# Reading a minibinder interface, mutant by mutant

Our starting design is a helical minibinder of 82 residues. Its target is a bacterial protein, the transposase IS110-like N-terminal domain-containing protein.

Target sequence: MSKEISMKKSSRMSVIHPHAAGVDIGAEFHVVAVPPDADAAPVRTFQRFTADLHRMSDWLKTCHITTIAMESTGVYWLPAFEIPEAAGFNVILVNAREAKNVPGRKTDVNDAQWLQKLHSFGLLRASFRPEHDISVLRSYLR

Starting design: SEEMEKLYENVLYYFRLYERIALFAAQNTELKDLDKYVEEVAKALLKLKDVKKYFKKNPEKKEKMIKKFKKRLKKFLKELQQ

A model of the two together, with the target as the first chain:
């Protein structure tokens, strides 16, 4: 009988950001994941409107979140970035498409949970142009 | 050239990113076939826009770089088993 691959404890990666959340940005709603031990319902959805995003930020505060990773999709990410940033969270924009394509995610893990795990283990980097893209958009809107 | 240097830097970033995420996934998921998984990760890496662009411009480098990536990833996956 061949054995299943067993993982050695000494070779395991460590959590880098224990208070990390992941946000899967959608056109109609956003899926948000916190560490499983931070809330009894660690995966929630919020609509894209301002009041919903304030409720999202309030919930993340109760979960003691300090840093958020989210992907951008069109223009829907901008309020989802700005409102938590103003509330004091460290928010990074990631190109999650590349990270989502790596094989090995369990089938019961959704994109928000995957981003949360990757961010908590320090495996994501901010997009090359998040401040530039936001600055350009703000200039246009003024 | 400066553009080629930036492209190469992005390619190296994606090689490291895919290696690290694959190792993370392996520590949280039982793998039945190390060789098959390594091939799947390498195939996913080769689909990336910057990686395709780099190897289109440097086709002689593709086989060696991918072989080295697979060998290194397989080594680390085996170490996780021990």
């Amino acid at each position: 009988m061949s054995k299943e691959i067993s993982m050695k404890k000494s070779s395991r990666m460590s959590v880098i950001h224990p208070h990390a959340a992941g946000v899967d940005i959608g056109a109609e709603f956003h899926v948000v994941a916190v560490p499983p031990d931070a809330d009894a319902a660690p995966v929630r959805t919020f609509q894209r409107f301002t009041a919903d995003l304030h409720r999202m930020s309030d919930w993340l505060k109760t979960c003691h979140i300090t840093t958020i990773a989210m992907e951008s999709t069109g223009v829907y990410w901008l309020p989802a970035f700005e409102i938590p940033e103003a509330a004091g969270f460290n928010v990074i924009l990631v190109n999650a498409r590349e990270a989502k394509n790596v094989p090995g995610r369990k089938t019961d893990v959704n994109d928000a949970q995957w981003l949360q795990k990757l961010h908590s283990f320090g495996l994501l980097r901010a997009s090359f142009r998040p401040e530039h893209d936001i600055s350009v958009l703000r200039s246009y809107l003024r | 050239s400066e553009e080629m240097e930036k492209l190469y830097e992005n390619v190296l970033y994606y090689f490291r990113l895919y290696e690290r995420i694959a190792l993370f996934a392996a520590q949280n998921t039982e793998l039945k076939d190390l060789d098959k998984y390594v091939e799947e990760v390498a195939k996913a890496l080769l689909k990336l826009k910057d990686v395709k662009k780099y190897f289109k411009k440097n086709p002689e480098k593709k086989e060696k770089m991918i072989k080295k990536f697979k060998k290194r990833l397989k080594k680390f996956l085996k170490e996780l088993q021990q």

Every structure and binding outcome here comes from computational prediction, and none has been measured.

The binder's first helix supplies most of the contacts. Its Ile21 and Phe24 lie against a largely hydrophobic target surface that includes Val102, Trp114, Leu118, Phe121 and Leu123. Its Tyr13 hydrogen-bonds to target Arg125, while Tyr18 and Gln27 bond to the target backbone at Glu98 and Met13, respectively. The second helix meets the target loop at Pro103, and the fourth reaches target Ser11.

All mutations are in the binder. We compare each mutant with the working design, meaning the best so far, beginning with the starting design.

## 1. Leu17Pro

Q: Does Leu17Pro strengthen binding to the target?

A: No, predicted binding gets far weaker. Leu17, in the first helix, only grazes target Leu123, yet the mutant cannot be placed reliably. Proline lacks the backbone hydrogen that a helix needs, so it probably distorts the main binding helix.

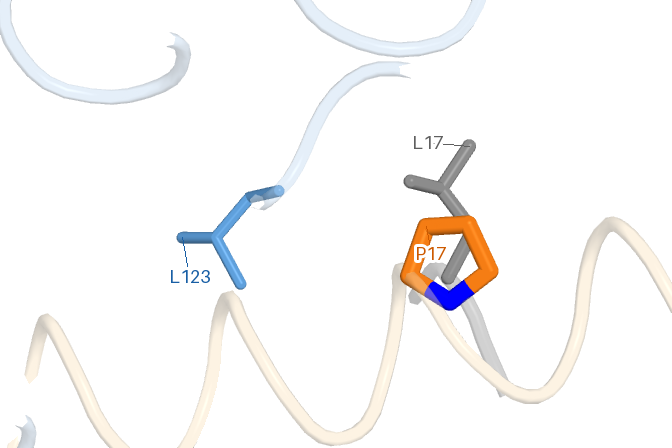
Leu17Pro is overlaid on the earlier pose near target Leu123, with the old side chain gray, the new one orange and the target blue. In every panel, a dashed line is a polar contact in that particular model; a bond that most other predictions lack is treated as absent in the text.

## 2. Asn10Ile + Gln81Asp

Q: With Asn10Ile + Gln81Asp, would the binder hold on more firmly?

A: No, less firmly, according to the prediction, and its position becomes uncertain. Asn10 in the first helix brushes target Arg125, while Gln81 in the fourth has no steady partner. These sparse contacts do not explain the loss, and we cannot blame either mutation alone.

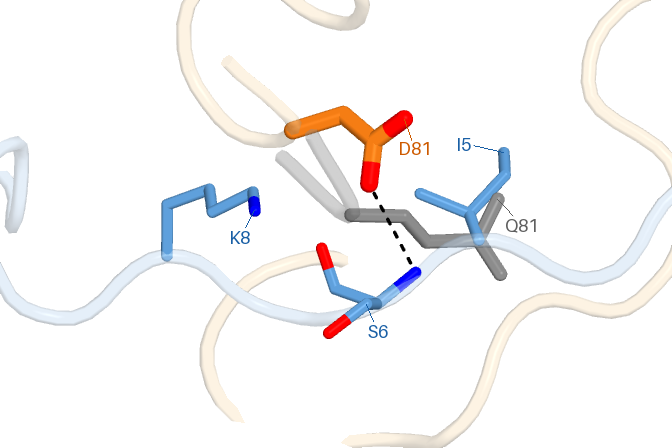
Gln81Asp is shown with target Ile5, Ser6 and Lys8.

## 3. Gln82Glu

Q: Is binding impaired by Gln82Glu?

A: No, it is predicted to be preserved. The binder's last residue makes no lasting target contact as either glutamine or glutamate, so the added charge seems to matter little. The working design stays unchanged.

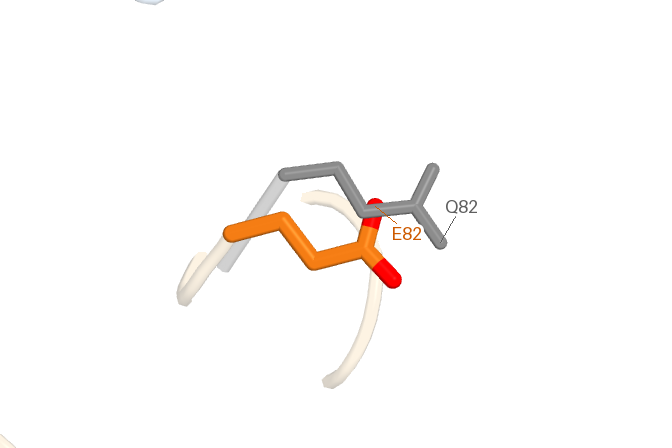
Gln82Glu is shown with the old binder overlaid on the new pose and no target residue near enough to draw.

## 4. Leu23Phe

Q: Is binding lower or higher after Leu23Phe?

A: Neither; computed binding is essentially the same. Leu23 in the first helix just reaches target Met13, and the larger phenylalanine rests against it. However, binder Leu80 loses its contact with target Ser11, which may offset that gain. The mutation is not kept.

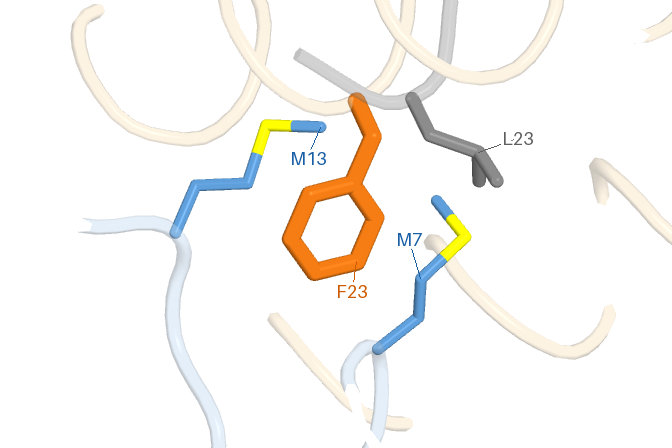
Leu23Phe is shown with target Met7 and Met13.

## 5. Asn10Met + Gln27Ser

Q: Good or bad for binding: Asn10Met + Gln27Ser?

A: Very bad for predicted binding, and no dependable pose emerges. In the working design, Asn10 grazes target Arg125, while Gln27 lies against target Arg12 and Met13 and bonds to the latter's backbone. Serine may be too short for that bond, though either mutation could contribute.

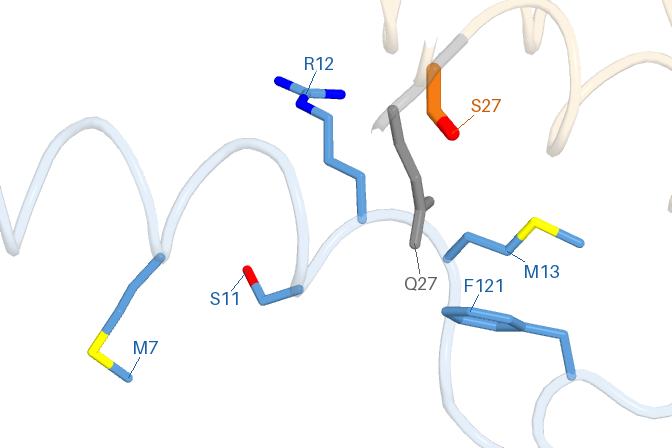
Gln27Ser is shown with target residues including Arg12, Met13 and Phe121.

## 6. Glu40Val

Q: Does Glu40Val strengthen binding?

A: No, modelled binding gets weaker, and the placement is unreliable. Glu40, in the second helix, leans on target Pro103. Valine is shorter and less comfortable in a helix, so it may fit this spot poorly despite being more hydrophobic.

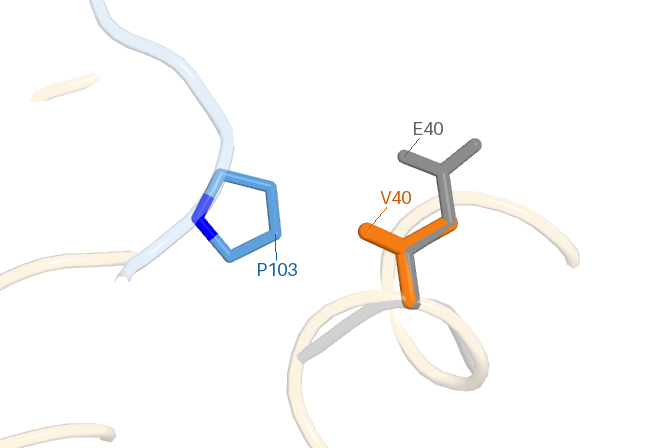
Glu40Val is overlaid on the earlier pose beside target Pro103.

## 7. Gln27Met

Q: Would Gln27Met give the binder a firmer hold?

A: No, the expected hold is looser, with no clear pose. Methionine has roughly glutamine's reach but lacks its amide. Losing the hydrogen bond to the backbone of target Met13 is therefore a plausible cause.

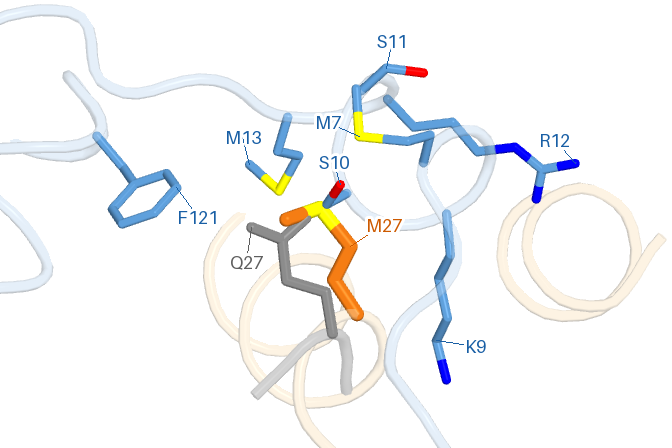
Gln27Met is shown with target residues including Ser11, Arg12 and Met13.

## 8. Gln27Val

Q: Is binding impaired by Gln27Val?

A: Yes, it is predicted to be impaired, and the new contacts cannot be read with confidence. Valine offers neither glutamine's length against target Arg12 and Met13 nor its hydrogen bonding. Taken with methionine, this suggests that a hydrophobic side chain is not enough here.

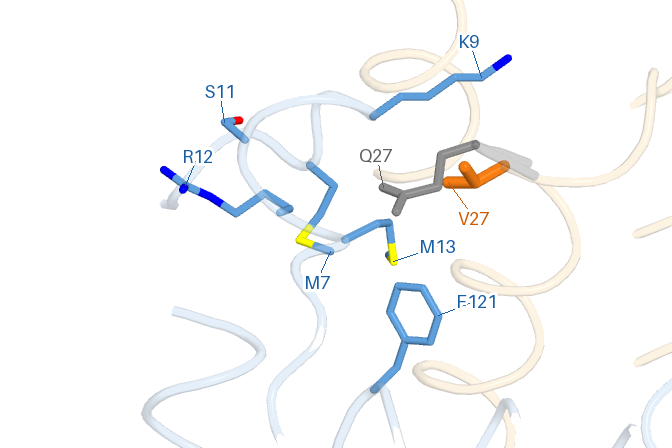
Gln27Val is shown with target residues including Arg12, Met13 and Phe121.

## 9. Ala26Ser + Asp33Lys

Q: Is binding lower or higher after Ala26Ser + Asp33Lys?

A: Lower, as computed, and the pose is in doubt. Neither Ala26 in the first helix nor Asp33 in the following loop steadily touches the target, so contacts offer no explanation. Serine's weaker helix preference or the reversed charge might unsettle the binder itself.

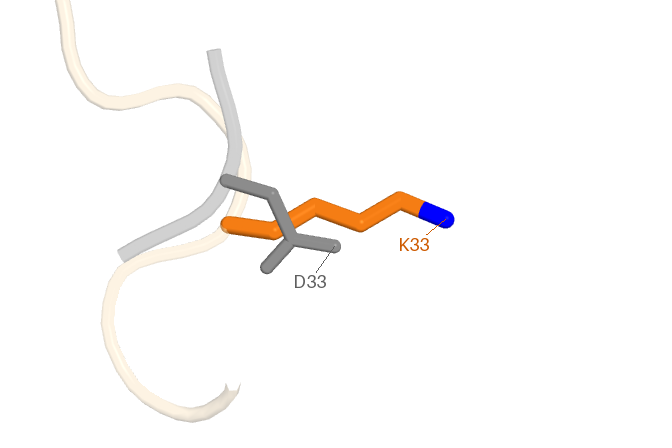
Asp33Lys is shown with no target residue near enough to draw.

## 10. Arg20Glu

Q: Is Arg20Glu good or bad for binding?

A: Bad, with a large predicted loss and no trustworthy pose. Arg20, in the first helix, rests against target Met13 and Leu123. Glutamate puts a negative charge on a shorter stalk, where it may be poorly tolerated beside those hydrophobic side chains.

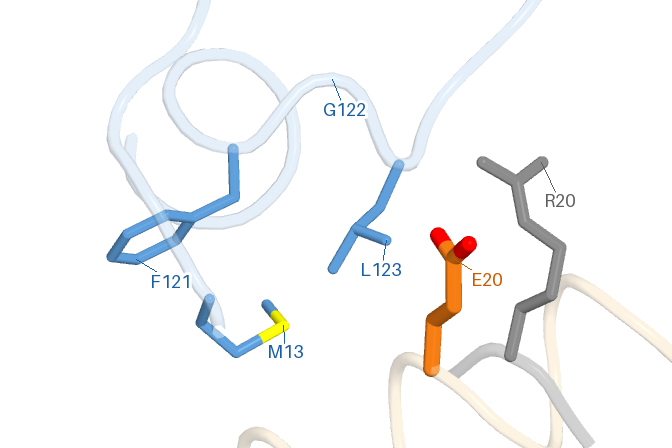
Arg20Glu is shown with target Met13, Phe121, Gly122 and Leu123.

## 11. Leu31Tyr + Glu79Asp

Q: Does Leu31Tyr + Glu79Asp strengthen binding?

A: No, predicted binding stays about the same. Loop residue Leu31 has no steady partner, and tyrosine merely skims target Gly104. In the fourth helix, Glu79 brushes target Ser11, and aspartate adds faint touches to target Met7 and Lys8. Such glancing contacts apparently offer little, and neither mutation is kept.

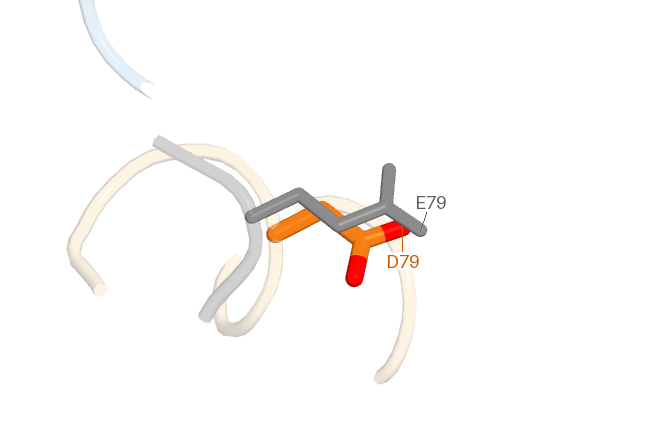
Glu79Asp is shown with no target residue within drawing range.

## 12. Tyr18His + Asn28Gly

Q: With Tyr18His + Asn28Gly, would the binder grip more firmly?

A: No, the modelled grip is weaker and the placement uncertain. Tyr18 lies against target Glu98 and Val102 and bonds to the former's backbone, while Asn28 grazes target Lys106. Histidine may fall short of that bond, and glycine may loosen the first helix, but this mutant cannot separate the two.

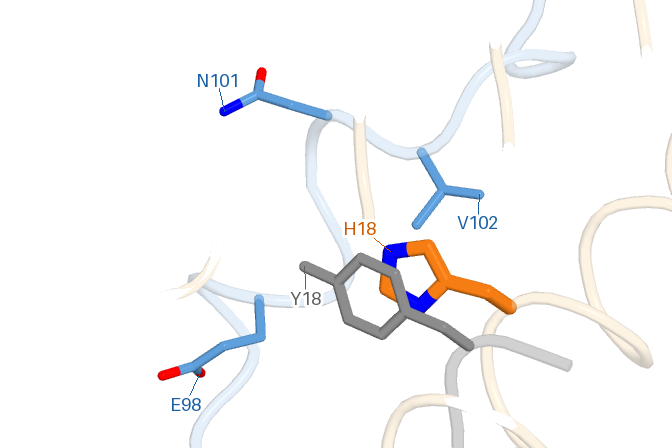
Tyr18His is shown with target Glu98, Asn101 and Val102.

## 13. Leu48Lys

Q: Does Leu48Lys impair binding?

A: Yes, computed binding is impaired. Leu48, in a binder loop, sits against target Glu98. Lysine could in principle pair with that glutamate, but no reliable pose appears. Leucine's nonpolar packing may be worth more here than an opposite charge.

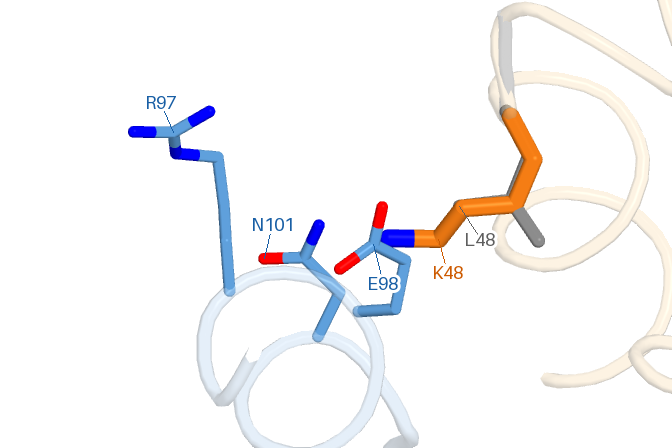
Leu48Lys is overlaid on the earlier pose with target Arg97, Glu98 and Asn101.

## 14. Glu40Trp

Q: Is binding lower or higher after Glu40Trp?

A: Far lower in the prediction, which finds no convincing placement. The bulky indole may crowd the target loop where glutamate meets Pro103. As with valine, greater hydrophobicity does not help at this position.

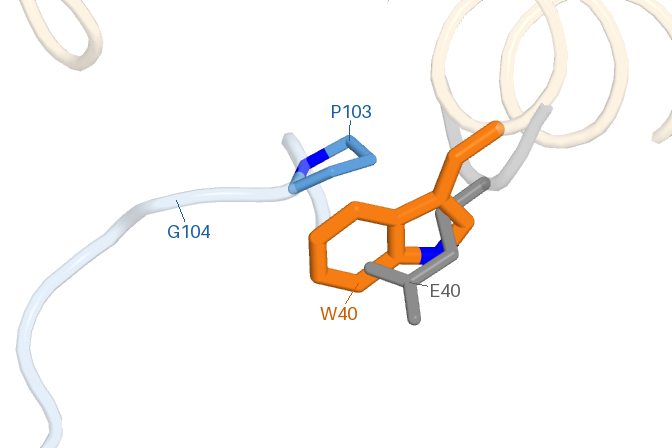
Glu40Trp is shown with target Pro103 and Gly104.

## 15. Ala25Ile

Q: Good or bad for binding: Ala25Ile?

A: Good; predicted binding improves. Ala25, in the first helix, contacts target Gly104. Isoleucine keeps that contact and reaches target Trp114, probably filling space that alanine leaves empty. Elsewhere, binder Phe76 meets target Ser11, while binder Phe24 loses target Met13 and Leu118. Ala25Ile joins the working design.

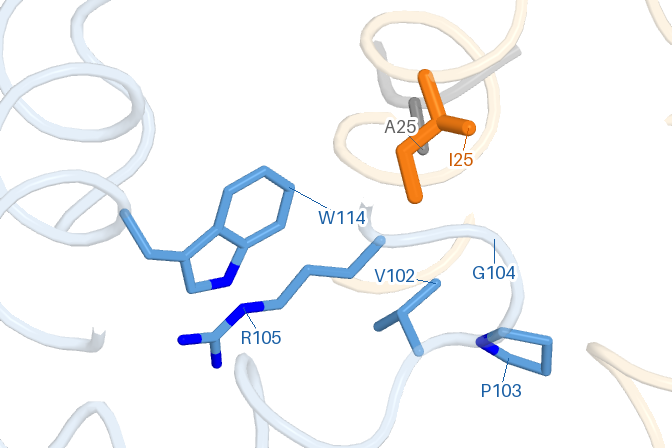
Ala25Ile is shown with target residues including Pro103, Gly104 and Trp114.

## 16. Phe24Ile

Q: Does Phe24Ile strengthen binding?

A: Yes, predicted binding is much stronger. In the working design, Phe24 contacts target Trp114, Lys117, Phe121 and Leu123. Isoleucine gives up Trp114, keeps the others and regains target Met13, while binder Leu23 settles against target Ser11. The smaller side chain may let the first helix seat better, although we see it only with Ile25 alongside. Phe24Ile is carried forward too.

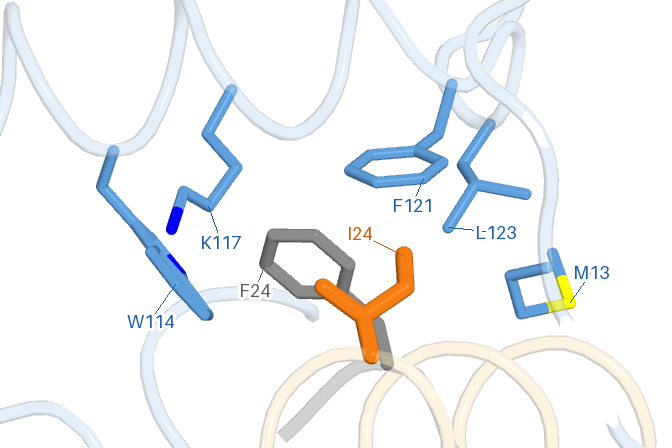
Phe24Ile is shown with target Met13, Trp114, Lys117, Phe121 and Leu123.

## 17. Gln27Met + Lys57Leu

Q: Would the binder hold on more firmly with Gln27Met + Lys57Leu?

A: No, it is expected to hold less firmly. Met27 touches target Met13 and Phe121 but lacks glutamine's backbone bond and its contact with target Arg12. Binder Phe76 shifts from target Ser11 to Arg12, while binder Leu23 loses the former and Leu80 the latter. Position 57, in the third helix, has no steady target contact either way. The earlier single mutant points suspicion at Gln27Met, and the working design stands.

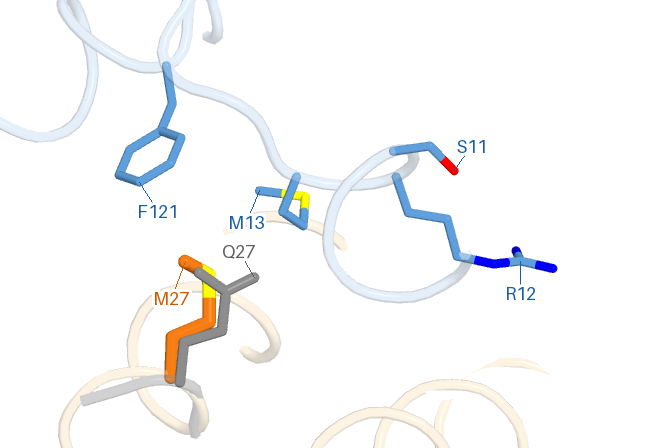
Gln27Met is shown with target Ser11, Arg12, Met13 and Phe121.

## 18. Tyr37Val + Glu40Gln

Q: Is binding impaired by Tyr37Val + Glu40Gln?

A: Yes, modelled binding is severely impaired, leaving no secure pose. Both original residues lie in the second helix against target Pro103, and Tyr37 also hydrogen-bonds to its backbone. Valine has neither the ring nor the hydroxyl, which could explain the loss, but Glu40Gln may share the blame.

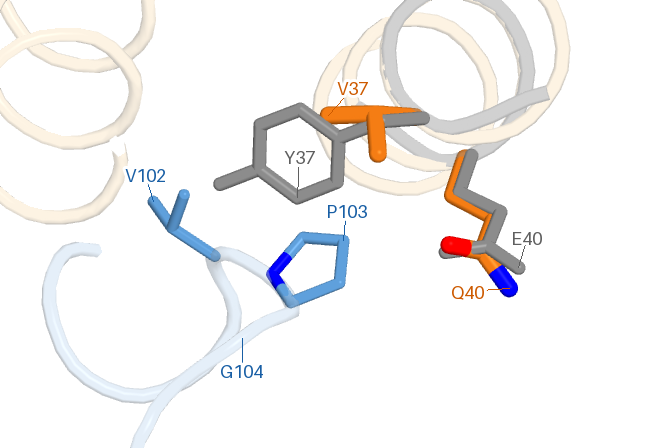
Tyr37Val + Glu40Gln is overlaid on the earlier pose with target Val102, Pro103 and Gly104.

## 19. Arg20Gly + Asn28Glu

Q: Is binding lower or higher after Arg20Gly + Asn28Glu?

A: Higher, as computed. Asn28 only brushes target Lys106 and Lys117, whereas glutamate forms a salt bridge with Lys117. Gly20 keeps just a trace of arginine's contact with target Met13 and Leu123. Binder Leu17 now rests on that leucine, and binder Tyr13 bonds to the backbone of target Arg125. Meanwhile, binder Ile24 loses target Lys117 and Leu123, and binder Ile25 loses target Trp114. The salt bridge, a reseated first helix or both could account for the gain. The pair is kept.

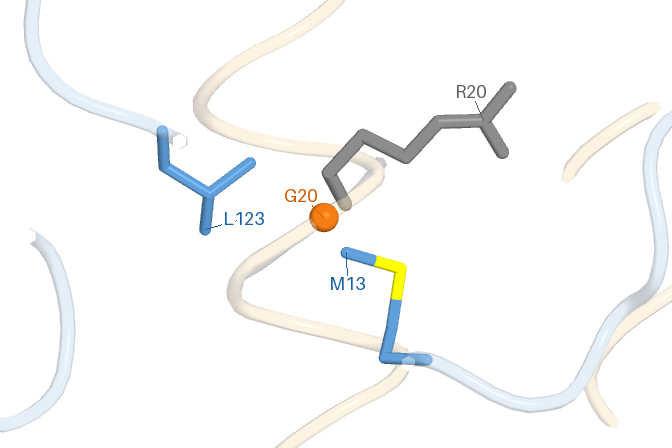
Arg20Gly is shown with target Met13 and Leu123.

## The resulting design

The best design overall carries Arg20Gly + Phe24Ile + Ala25Ile + Asn28Glu. It is predicted to bind far better than the start, with a confidently modelled interface.

Final sequence: SEEMEKLYENVLYYFRLYEGIALIIAQETELKDLDKYVEEVAKALLKLKDVKKYFKKNPEKKEKMIKKFKKRLKKFLKELQQ

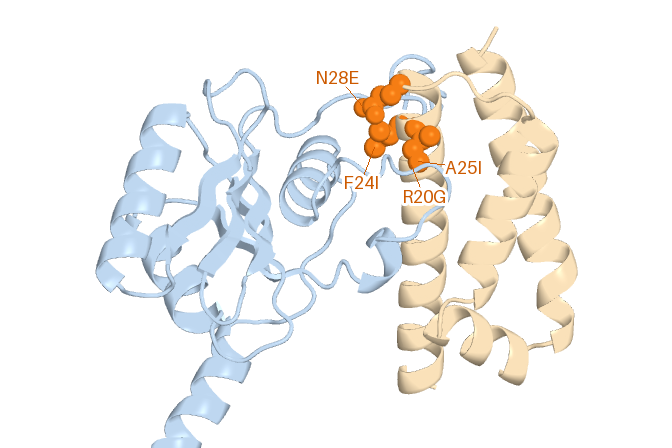
The whole final complex is shown with the target pale blue, the binder pale orange and side chains that differ from the start as orange spheres.

## What this target wants

The predictions favor a first helix with an aliphatic center. Binder Ile21 meets target Ala99, Val102, Trp114 and Leu118, although that position is never varied. Isoleucine is preferred to phenylalanine at binder position 24, beside target Met13 and Phe121, and to alanine at 25, beside target Gly104. Fit seems to count for more than size.

Around that center, they favor polar groups that reach the target backbone. The case is clearest for binder Gln27 at target Met13; binder Tyr18 and Tyr37 make similar bonds but are changed only in double mutants. They also favor binder Glu28 facing target Lys117, in combination with Gly20, and keeping binder Glu40 against target Pro103 and binder Leu48 against target Glu98.

In the binder, the predictions argue against proline at 17, glutamate at 20, methionine or valine at 27, valine or tryptophan at 40, and lysine at 48.